# Editing a minibinder against a bacterial two-component regulator

The target is a bacterial two-component transcriptional regulator of the winged helix family, or possibly one domain of it.

Target sequence: MHVLILNHSPLQARFLQKAFRYENIGADLCRPENLNNMWYGQYEALLVPIQDWEHPPFHQLEKMILPLGQVPVLFTGKFHPPSPIREKLSEEGRRIFIGSHEPFQLIVQTIKNWGLQSSYSEEKRQIQWGDLELNLKAREVKRGTQFIRLKNKEFALLECLMRHPGEVLTRTFILEKVWDQNTNILSNTVDVHISRLRKKMDTRFERKMILTIPCVGYKLST

Starting binder sequence: SSDEERKKAIEKLNKQFDELFKDYKEFVSSSSGEKAEEKLEKLLKKLDMFIEEMEEVEEEEEERR

Co-folded model of the target and the binder:
């Protein structure tokens, strides 16, 4: 399950991203000026933090969100929307406000319920490479006919490799994409998770899919 | 018995997460500036610890099944 967070504060946005991660929800961050450049088919919802309903004015927010089409939008903030805005939100079942005083679980439940309603788009959320299939929405992995259970970091690592098939990814690149852009190199974190991933992916197969490139990094091969 | 131990571990982690998120909300409501960023980085590190602990609990359950 994936959400997109619209935010201008990098540290606060990263906290929310990790809070969703605790609940097994993938989250990407997007600045308002980049919203039209995002691939929205992978997201169950857009999360829009609101400081007040006049900066920016709500009609600007509407114009930014309009191209997203069917993507549900969750607004959250300290201040309840004023009557004209609140009435507009209640006219559409895919637009909701949750006050910041509410527990995080209410946001999580709302997004999960929307995710269940959007199950018809599961095939758009699949990545394939050779006999590997990744279902991003269900967070499921299949190699050939066998389903493989992965932990969250193991799944994220495999997704990173599958988005760059046949490319050698350095440990620094993988660490930055999977663990966080601010990490000091925790020298063995990537290697440990590669080892766990190999144990789960290759145990019943003669052909290894995850290759070590000495002194450089890792790559996914067929 | 080990299912009960796992439920207790998850409940403890969820309680710690709720307290951490409450601290985050109070911080966001009242703080700004350089000390605000330093405190937020400390909250991020705690959250990383909770995520790792939850993943370990889930991994142990999956290995038994």
């Amino acid at each position: 399950m994936h959400v997109l967070i619209l935010n201008h504060s990098p540290l606060q946005a990263r906290f929310l991203q990790k809070a969703f991660r605790y609940e097994n929800i993938g989250a990407d961050l997007c600045r308002p000026e980049n919203l039209n450049n995002m691939w929205y088919g992978q997201y169950e919802a857009l999360l829009v933090p609101i400081q007040d309903w006049e900066h920016p004015p709500f009609h600007q927010l509407e114009k930014m969100i309009l191209p997203l089409g069917q993507v549900p939008v969750l607004f959250t903030g300290k201040f309840h929307p004023p009557s004209p805005i609140r009435e507009k939100l209640s006219e559409e079942g895919r637009r909701i406000f949750i006050g910041s005083h509410e527990p995080f679980q209410l946001i999580v439940q709302t997004i999960k319920n929307w995710g269940l309603q959007s199950s018809y788009s599961e095939e758009k959320r699949q990545i394939q490479w050779g006999d590997l299939e990744l279902n991003l929405k269900a967070r499921e992995v299949k190699r050939g006919t066998q389903f493989i259970r992965l932990k969250n970091k193991e799944f994220a690592l495999l997704e990173c490799l599958m988005r760059h098939p046949g490319e050698v990814l350095t440990r620094t690149f993988i660490l930055e994409k999977v663990w966080d852009q601010n990490t000091n190199i925790l020298s063995n974190t990537v290697d440990v998770h590669i080892s766990r991933l190999r144990k789960k992916m290759d145990t019943r197969f003669e052909r290894k899919m995850i290759l070590t490139i000495p002194c450089v990094g890792y790559k996914l091969s067929t | 018995s080990s299912d009960e131990e796992r439920k207790k571990a998850i409940e403890k982690l969820n309680k710690q997460f709720d307290e951490l998120f409450k601290d985050y909300k109070e911080f966001v409501s009242s703080s700004s500036g350089e000390k605000a960023e330093e405190k937020l980085e400390k909250l991020l590190k705690k959250l990383d610890m909770f995520i790792e602990e939850m993943e370990e609990v889930e991994e142990e359950e999956e290995e038994r099944r």

All structures and binding outcomes here are computed predictions, not measurements.

## 1. What does K42E do to the starting binder?

Result: Predicted affinity is about the same. The edit reverses a charge on the binder's second helix, where neither side chain keeps a steady contact with the target. The starting design remains the current lead.

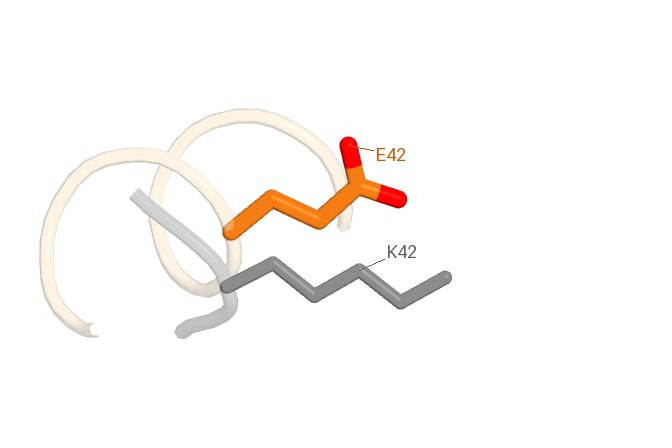
K42E, with no target residue near enough to draw; close-ups show the old side chain in gray, the new in orange and target residues in blue. Each close-up shows one of several predicted models, with close polar atoms joined by dashes; only those that persist from model to model count as bonds in the text.

## 2. How does F21W fare?

Result: The candidate is inferior by the score. Binder F21, on the first helix, rests against target F15, L16 and F104. The larger tryptophan may not fit this hydrophobic patch as the binder currently sits, but the model is too uncertain to confirm that.

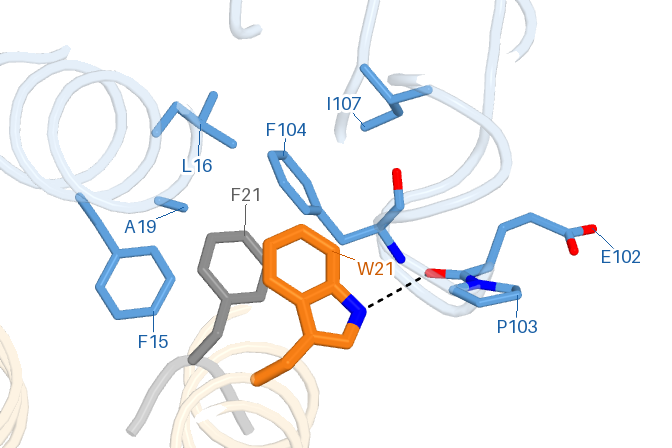
F21W beside target F15, L16, A19 and F104.

## 3. What follows from I51V?

Result: The edit is predicted to impair binding. From the second helix, binder I51 touches target K18, R21 and Y22. Valine is one carbon smaller and might cover them less well in this background, though its placement is unreliable.

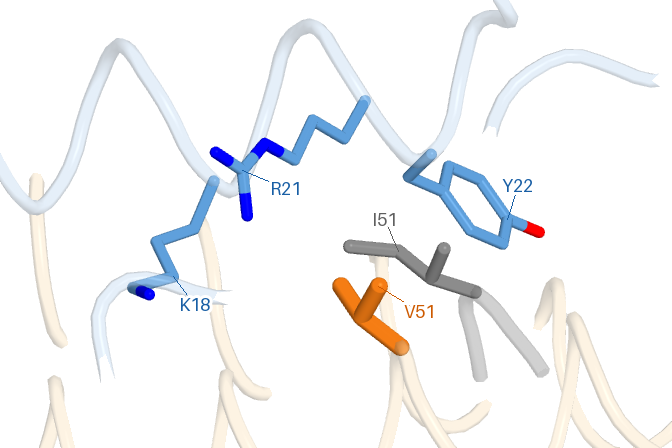
I51V with target K18, R21 and Y22.

## 4. What is the effect of L47F?

Result: Predicted affinity is lower. Binder L47, on the second helix, nestles among target F15, K18 and A19. A rigid aromatic ring may crowd that space, although there is no dependable model of the candidate to show it.

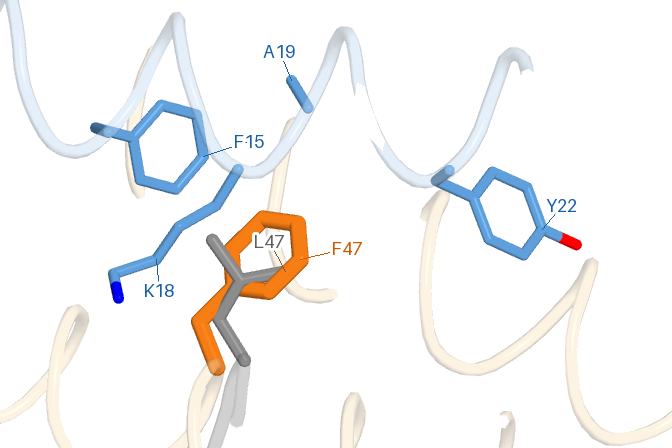
L47F among target F15, K18, A19 and Y22.

## 5. How does Y24F compare with the current lead?

Result: It is inferior by the score. Binder Y24, on the first helix, lies against target F15. Phenylalanine keeps the ring and drops only the hydroxyl, suggesting that this group matters. The original contact does not explain why, and the new complex is uncertain.

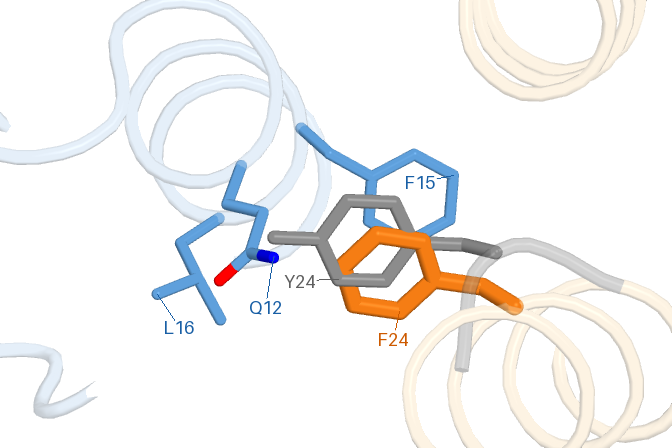
Y24F near target Q12, F15 and L16.

## 6. What happens with E37M?

Result: Predicted affinity is far lower. Binder E37, on the second helix, touches target L11. Methionine would seem a natural partner for leucine, yet the binder can no longer be placed reliably. This position may need glutamate's combination of reach and polarity.

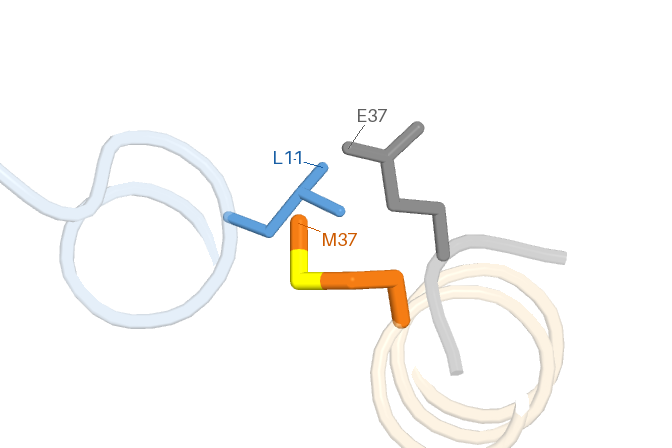
E37M next to target L11.

## 7. What do F17L, E37D and E62Q do together?

Result: They are predicted to impair binding severely. In the current lead, first-helix F17 sits against target A19, Y22 and F104, while second-helix E37 meets target L11 and binder E62 grazes target R149. The edits remove a ring, shorten a side chain and neutralize a charge, respectively. No clear binding arrangement emerges, and the blame cannot be divided among them.

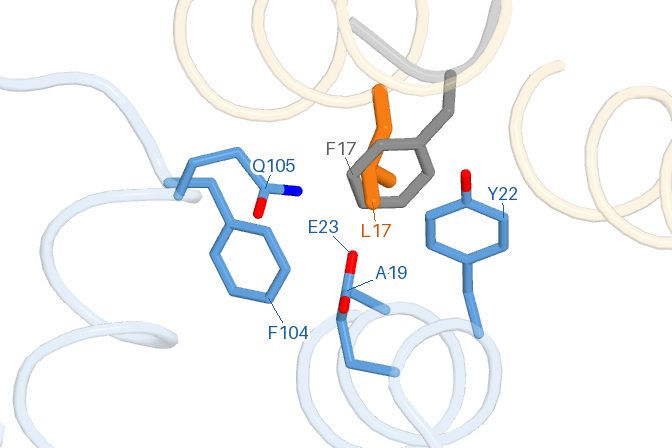
F17L with target A19, Y22 and F104.

## 8. How does L20M affect the design?

Result: By the score, this candidate is far inferior, so the starting design is still the current lead. Binder L20, on the first helix, leans on target F15. Branched leucine may support that ring better than flexible methionine, but the new contacts are uncertain and the size of the loss is unexplained.

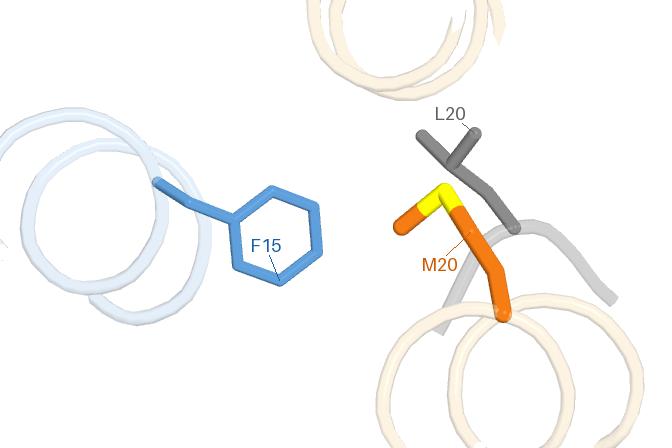
L20M beside target F15.

## 9. What comes of combining S29Y, F50V and I51V?

Result: Predicted affinity is higher, and this candidate becomes the current lead. On the first helix, S29 has no lasting target contact, whereas the much larger Y29 reaches target G77, K78 and S100. On the second, V50 keeps the contact with target Y22, and binder V51 keeps target R21 and Y22 but loses K18. Elsewhere, binder E41 gains packing against target L11, and binder E59 stops packing against target K151.

Since I51V alone is inferior by the score, its companions appear to offset or alter its effect. The tyrosine's added reach is a plausible reason, but no candidate isolates it.

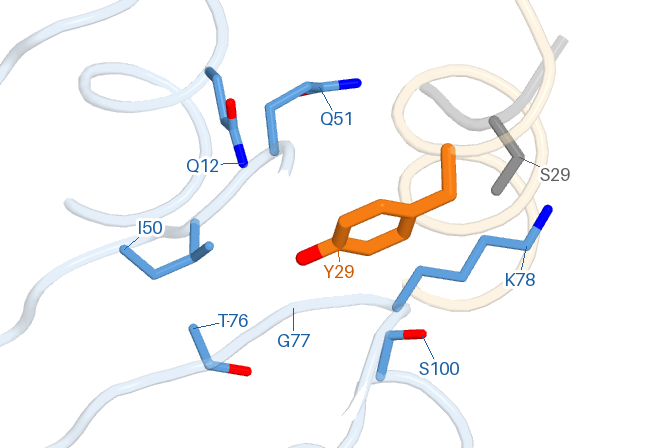
S29Y with target I50, Q51, G77, K78 and S100.

## 10. What does F21W do in the current lead?

Result: Here it is predicted to improve binding, and it is carried forward. Binder F21 touches target F15, L16, A19 and F104. W21 gives up target A19, keeps the others and adds P103 and I107. It also hydrogen-bonds to the backbone of target E102, which tryptophan's ring NH allows and phenylalanine's ring does not.

The same edit lowers predicted affinity in candidate 2. The intervening edits may seat the binder so that the larger ring fits: an edit's value can depend on its background.

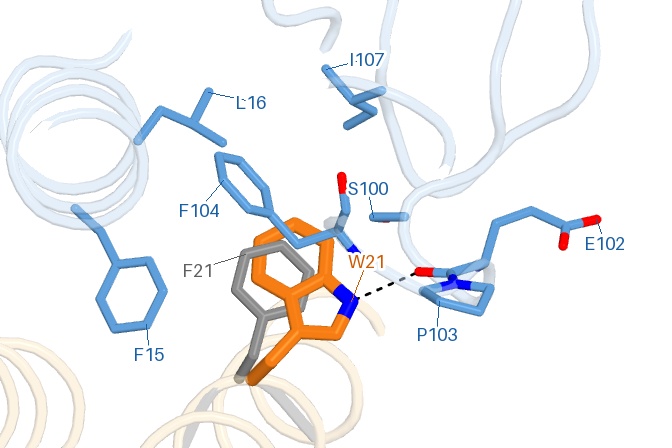
F21W, with the old binder laid onto the new pose, near target F15, L16, E102, P103, F104 and I107.

## 11. How does D18N fare?

Result: The candidate is level by the score and is not kept. Binder D18, on the first helix, only brushes target Q105, and neutral asparagine makes no persistent contact. So marginal an interaction probably contributes little.

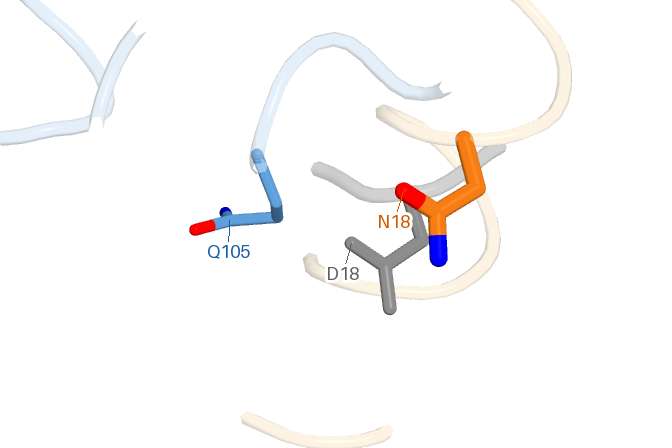
D18N near target Q105.

## 12. What follows from F17L, E55S and E63R?

Result: Predicted affinity is much lower. The binder loses the F17 ring that meets target A19, Y22 and F104, along with the charge that lets second-helix E55 form a salt bridge with target R21. Binder E63, farther along that helix, has no steady partner. The new complex is too uncertain to read. F17L is shared with candidate 7, which makes it a suspect, but neither candidate tests it alone.

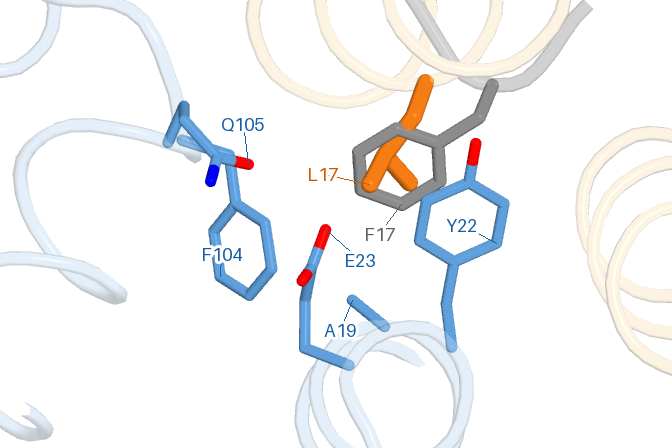
F17L among target A19, Y22, E23, F104 and Q105.

## 13. What is the joint effect of W21R, L44Q and E55K?

Result: The candidate is far inferior by the score. Binder W21 fills the hydrophobic patch around target F104, second-helix L44 lies along target R14, F15 and K18, and binder E55 pairs with target R21. The edits put charged or polar groups at two packing sites and a positive charge near an arginine. Any of these could be costly, and the prediction offers no trustworthy arrangement to examine.

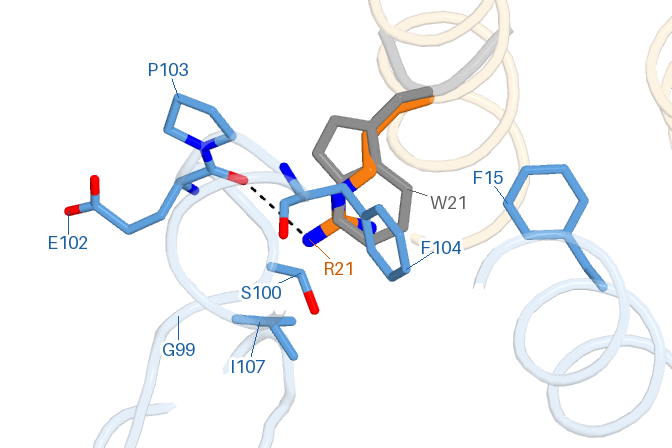
W21R with target F15, E102, P103, F104 and I107.

## 14. What happens with N14W and F17V?

Result: The pair is predicted to impair binding greatly. Binder N14, on the first helix, hydrogen-bonds to target Y22, which binder F17 also touches. Bulky tryptophan may disrupt that bonding, while valine may leave a gap beside target A19 and F104. The binder's position becomes uncertain, and the two effects cannot be separated.

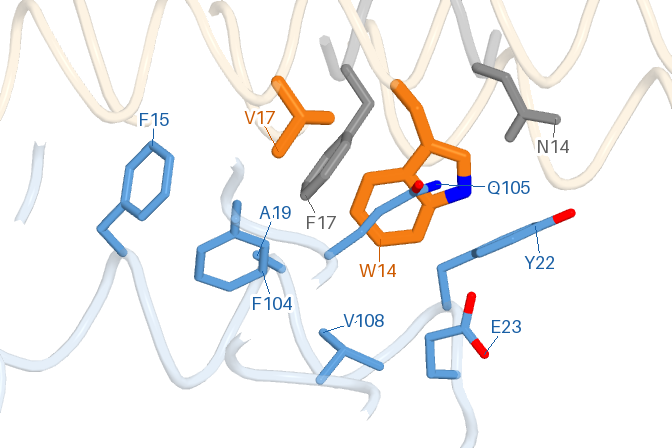
N14W and F17V near target A19, Y22, E23 and F104.

## 15. How does F27V affect the design?

Result: It is superior by the score and joins the current lead. Neither phenylalanine nor the smaller valine at this first-helix position steadily touches the target, and binder L40 loses its packing against target F15. The contacts do not explain the gain; an adjustment within the binder is one possibility.

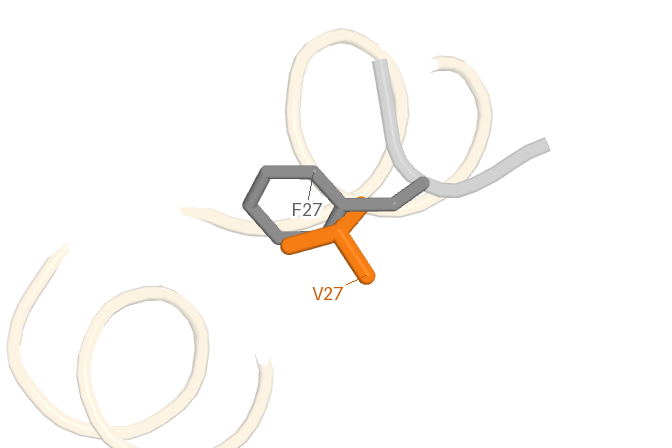
F27V, with no target residue close enough to be shown.

## 16. What do K25N and E63D do together?

Result: Predicted affinity is higher, and both edits are kept. On the first helix, N25 preserves K25's packing against target S100 and the hydrogen bond to its backbone, but loses the bond to target E102. On the second, D63 forms a salt bridge with target K151, where E63 has no steady contact. Binder Y29 also gains a hydrogen bond to the backbone of target I50. The shorter side chains may let the binder settle more favorably, though neither edit can be credited alone.

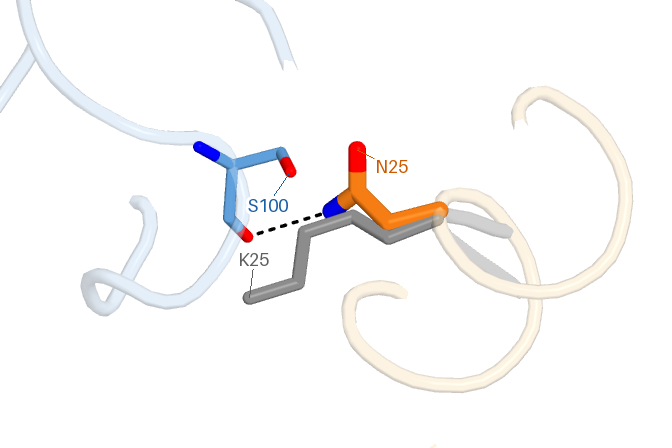
K25N beside target S100, with the old binder laid onto the new pose.

## The final design

Candidate 16 is the best overall and is far superior to the start by the score, with a confidently predicted interface. It carries F21W, K25N, F27V, S29Y, F50V, I51V and E63D.

Final binder sequence: SSDEERKKAIEKLNKQFDELWKDYNEVVYSSSGEKAEEKLEKLLKKLDMVVEEMEEVEEEEEDRR

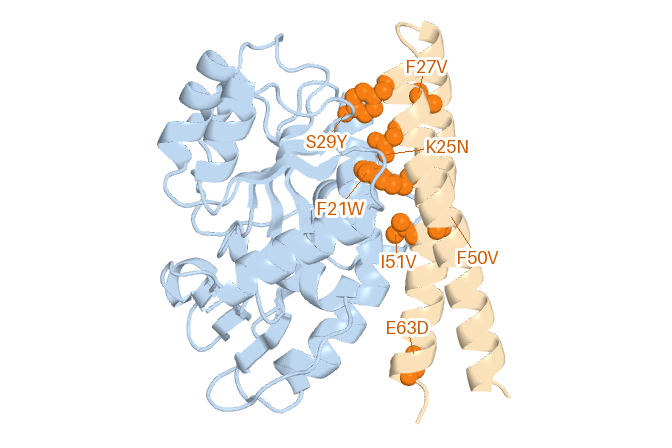
The final complex, with the target in pale blue, the binder in pale orange and side chains that differ from the start as orange spheres.

## What this target wants from a binder

The predictions favor hydrophobic cover over target F15, L16, A19, Y22 and F104. The binder's first helix supplies aromatic F17, W21 and Y24, and its second supplies aliphatic L43, L44, L47, V50, V51 and M54. Tryptophan at binder position 21 is favored with S29Y, F50V and I51V present, but not in the starting design.

Around this core, the favored design places hydrogen-bonding side chains: binder N14 engages target Y22, while binder N25 and Y29 reach the target's loop backbone at S100 and I50. Acidic binder residues D48, E55, E59 and D63 pair with target K18, K153, R196 and K151, respectively.

In the starting background, the predictions disfavor even mild-looking binder edits (L20M, Y24F, L47F and I51V alone), as well as E37M. They also argue against combinations that shrink binder F17 or put polar side chains at binder positions 21 and 44. The charge edits K42E and D18N, at positions with little or no target contact, leave predicted affinity about where it is.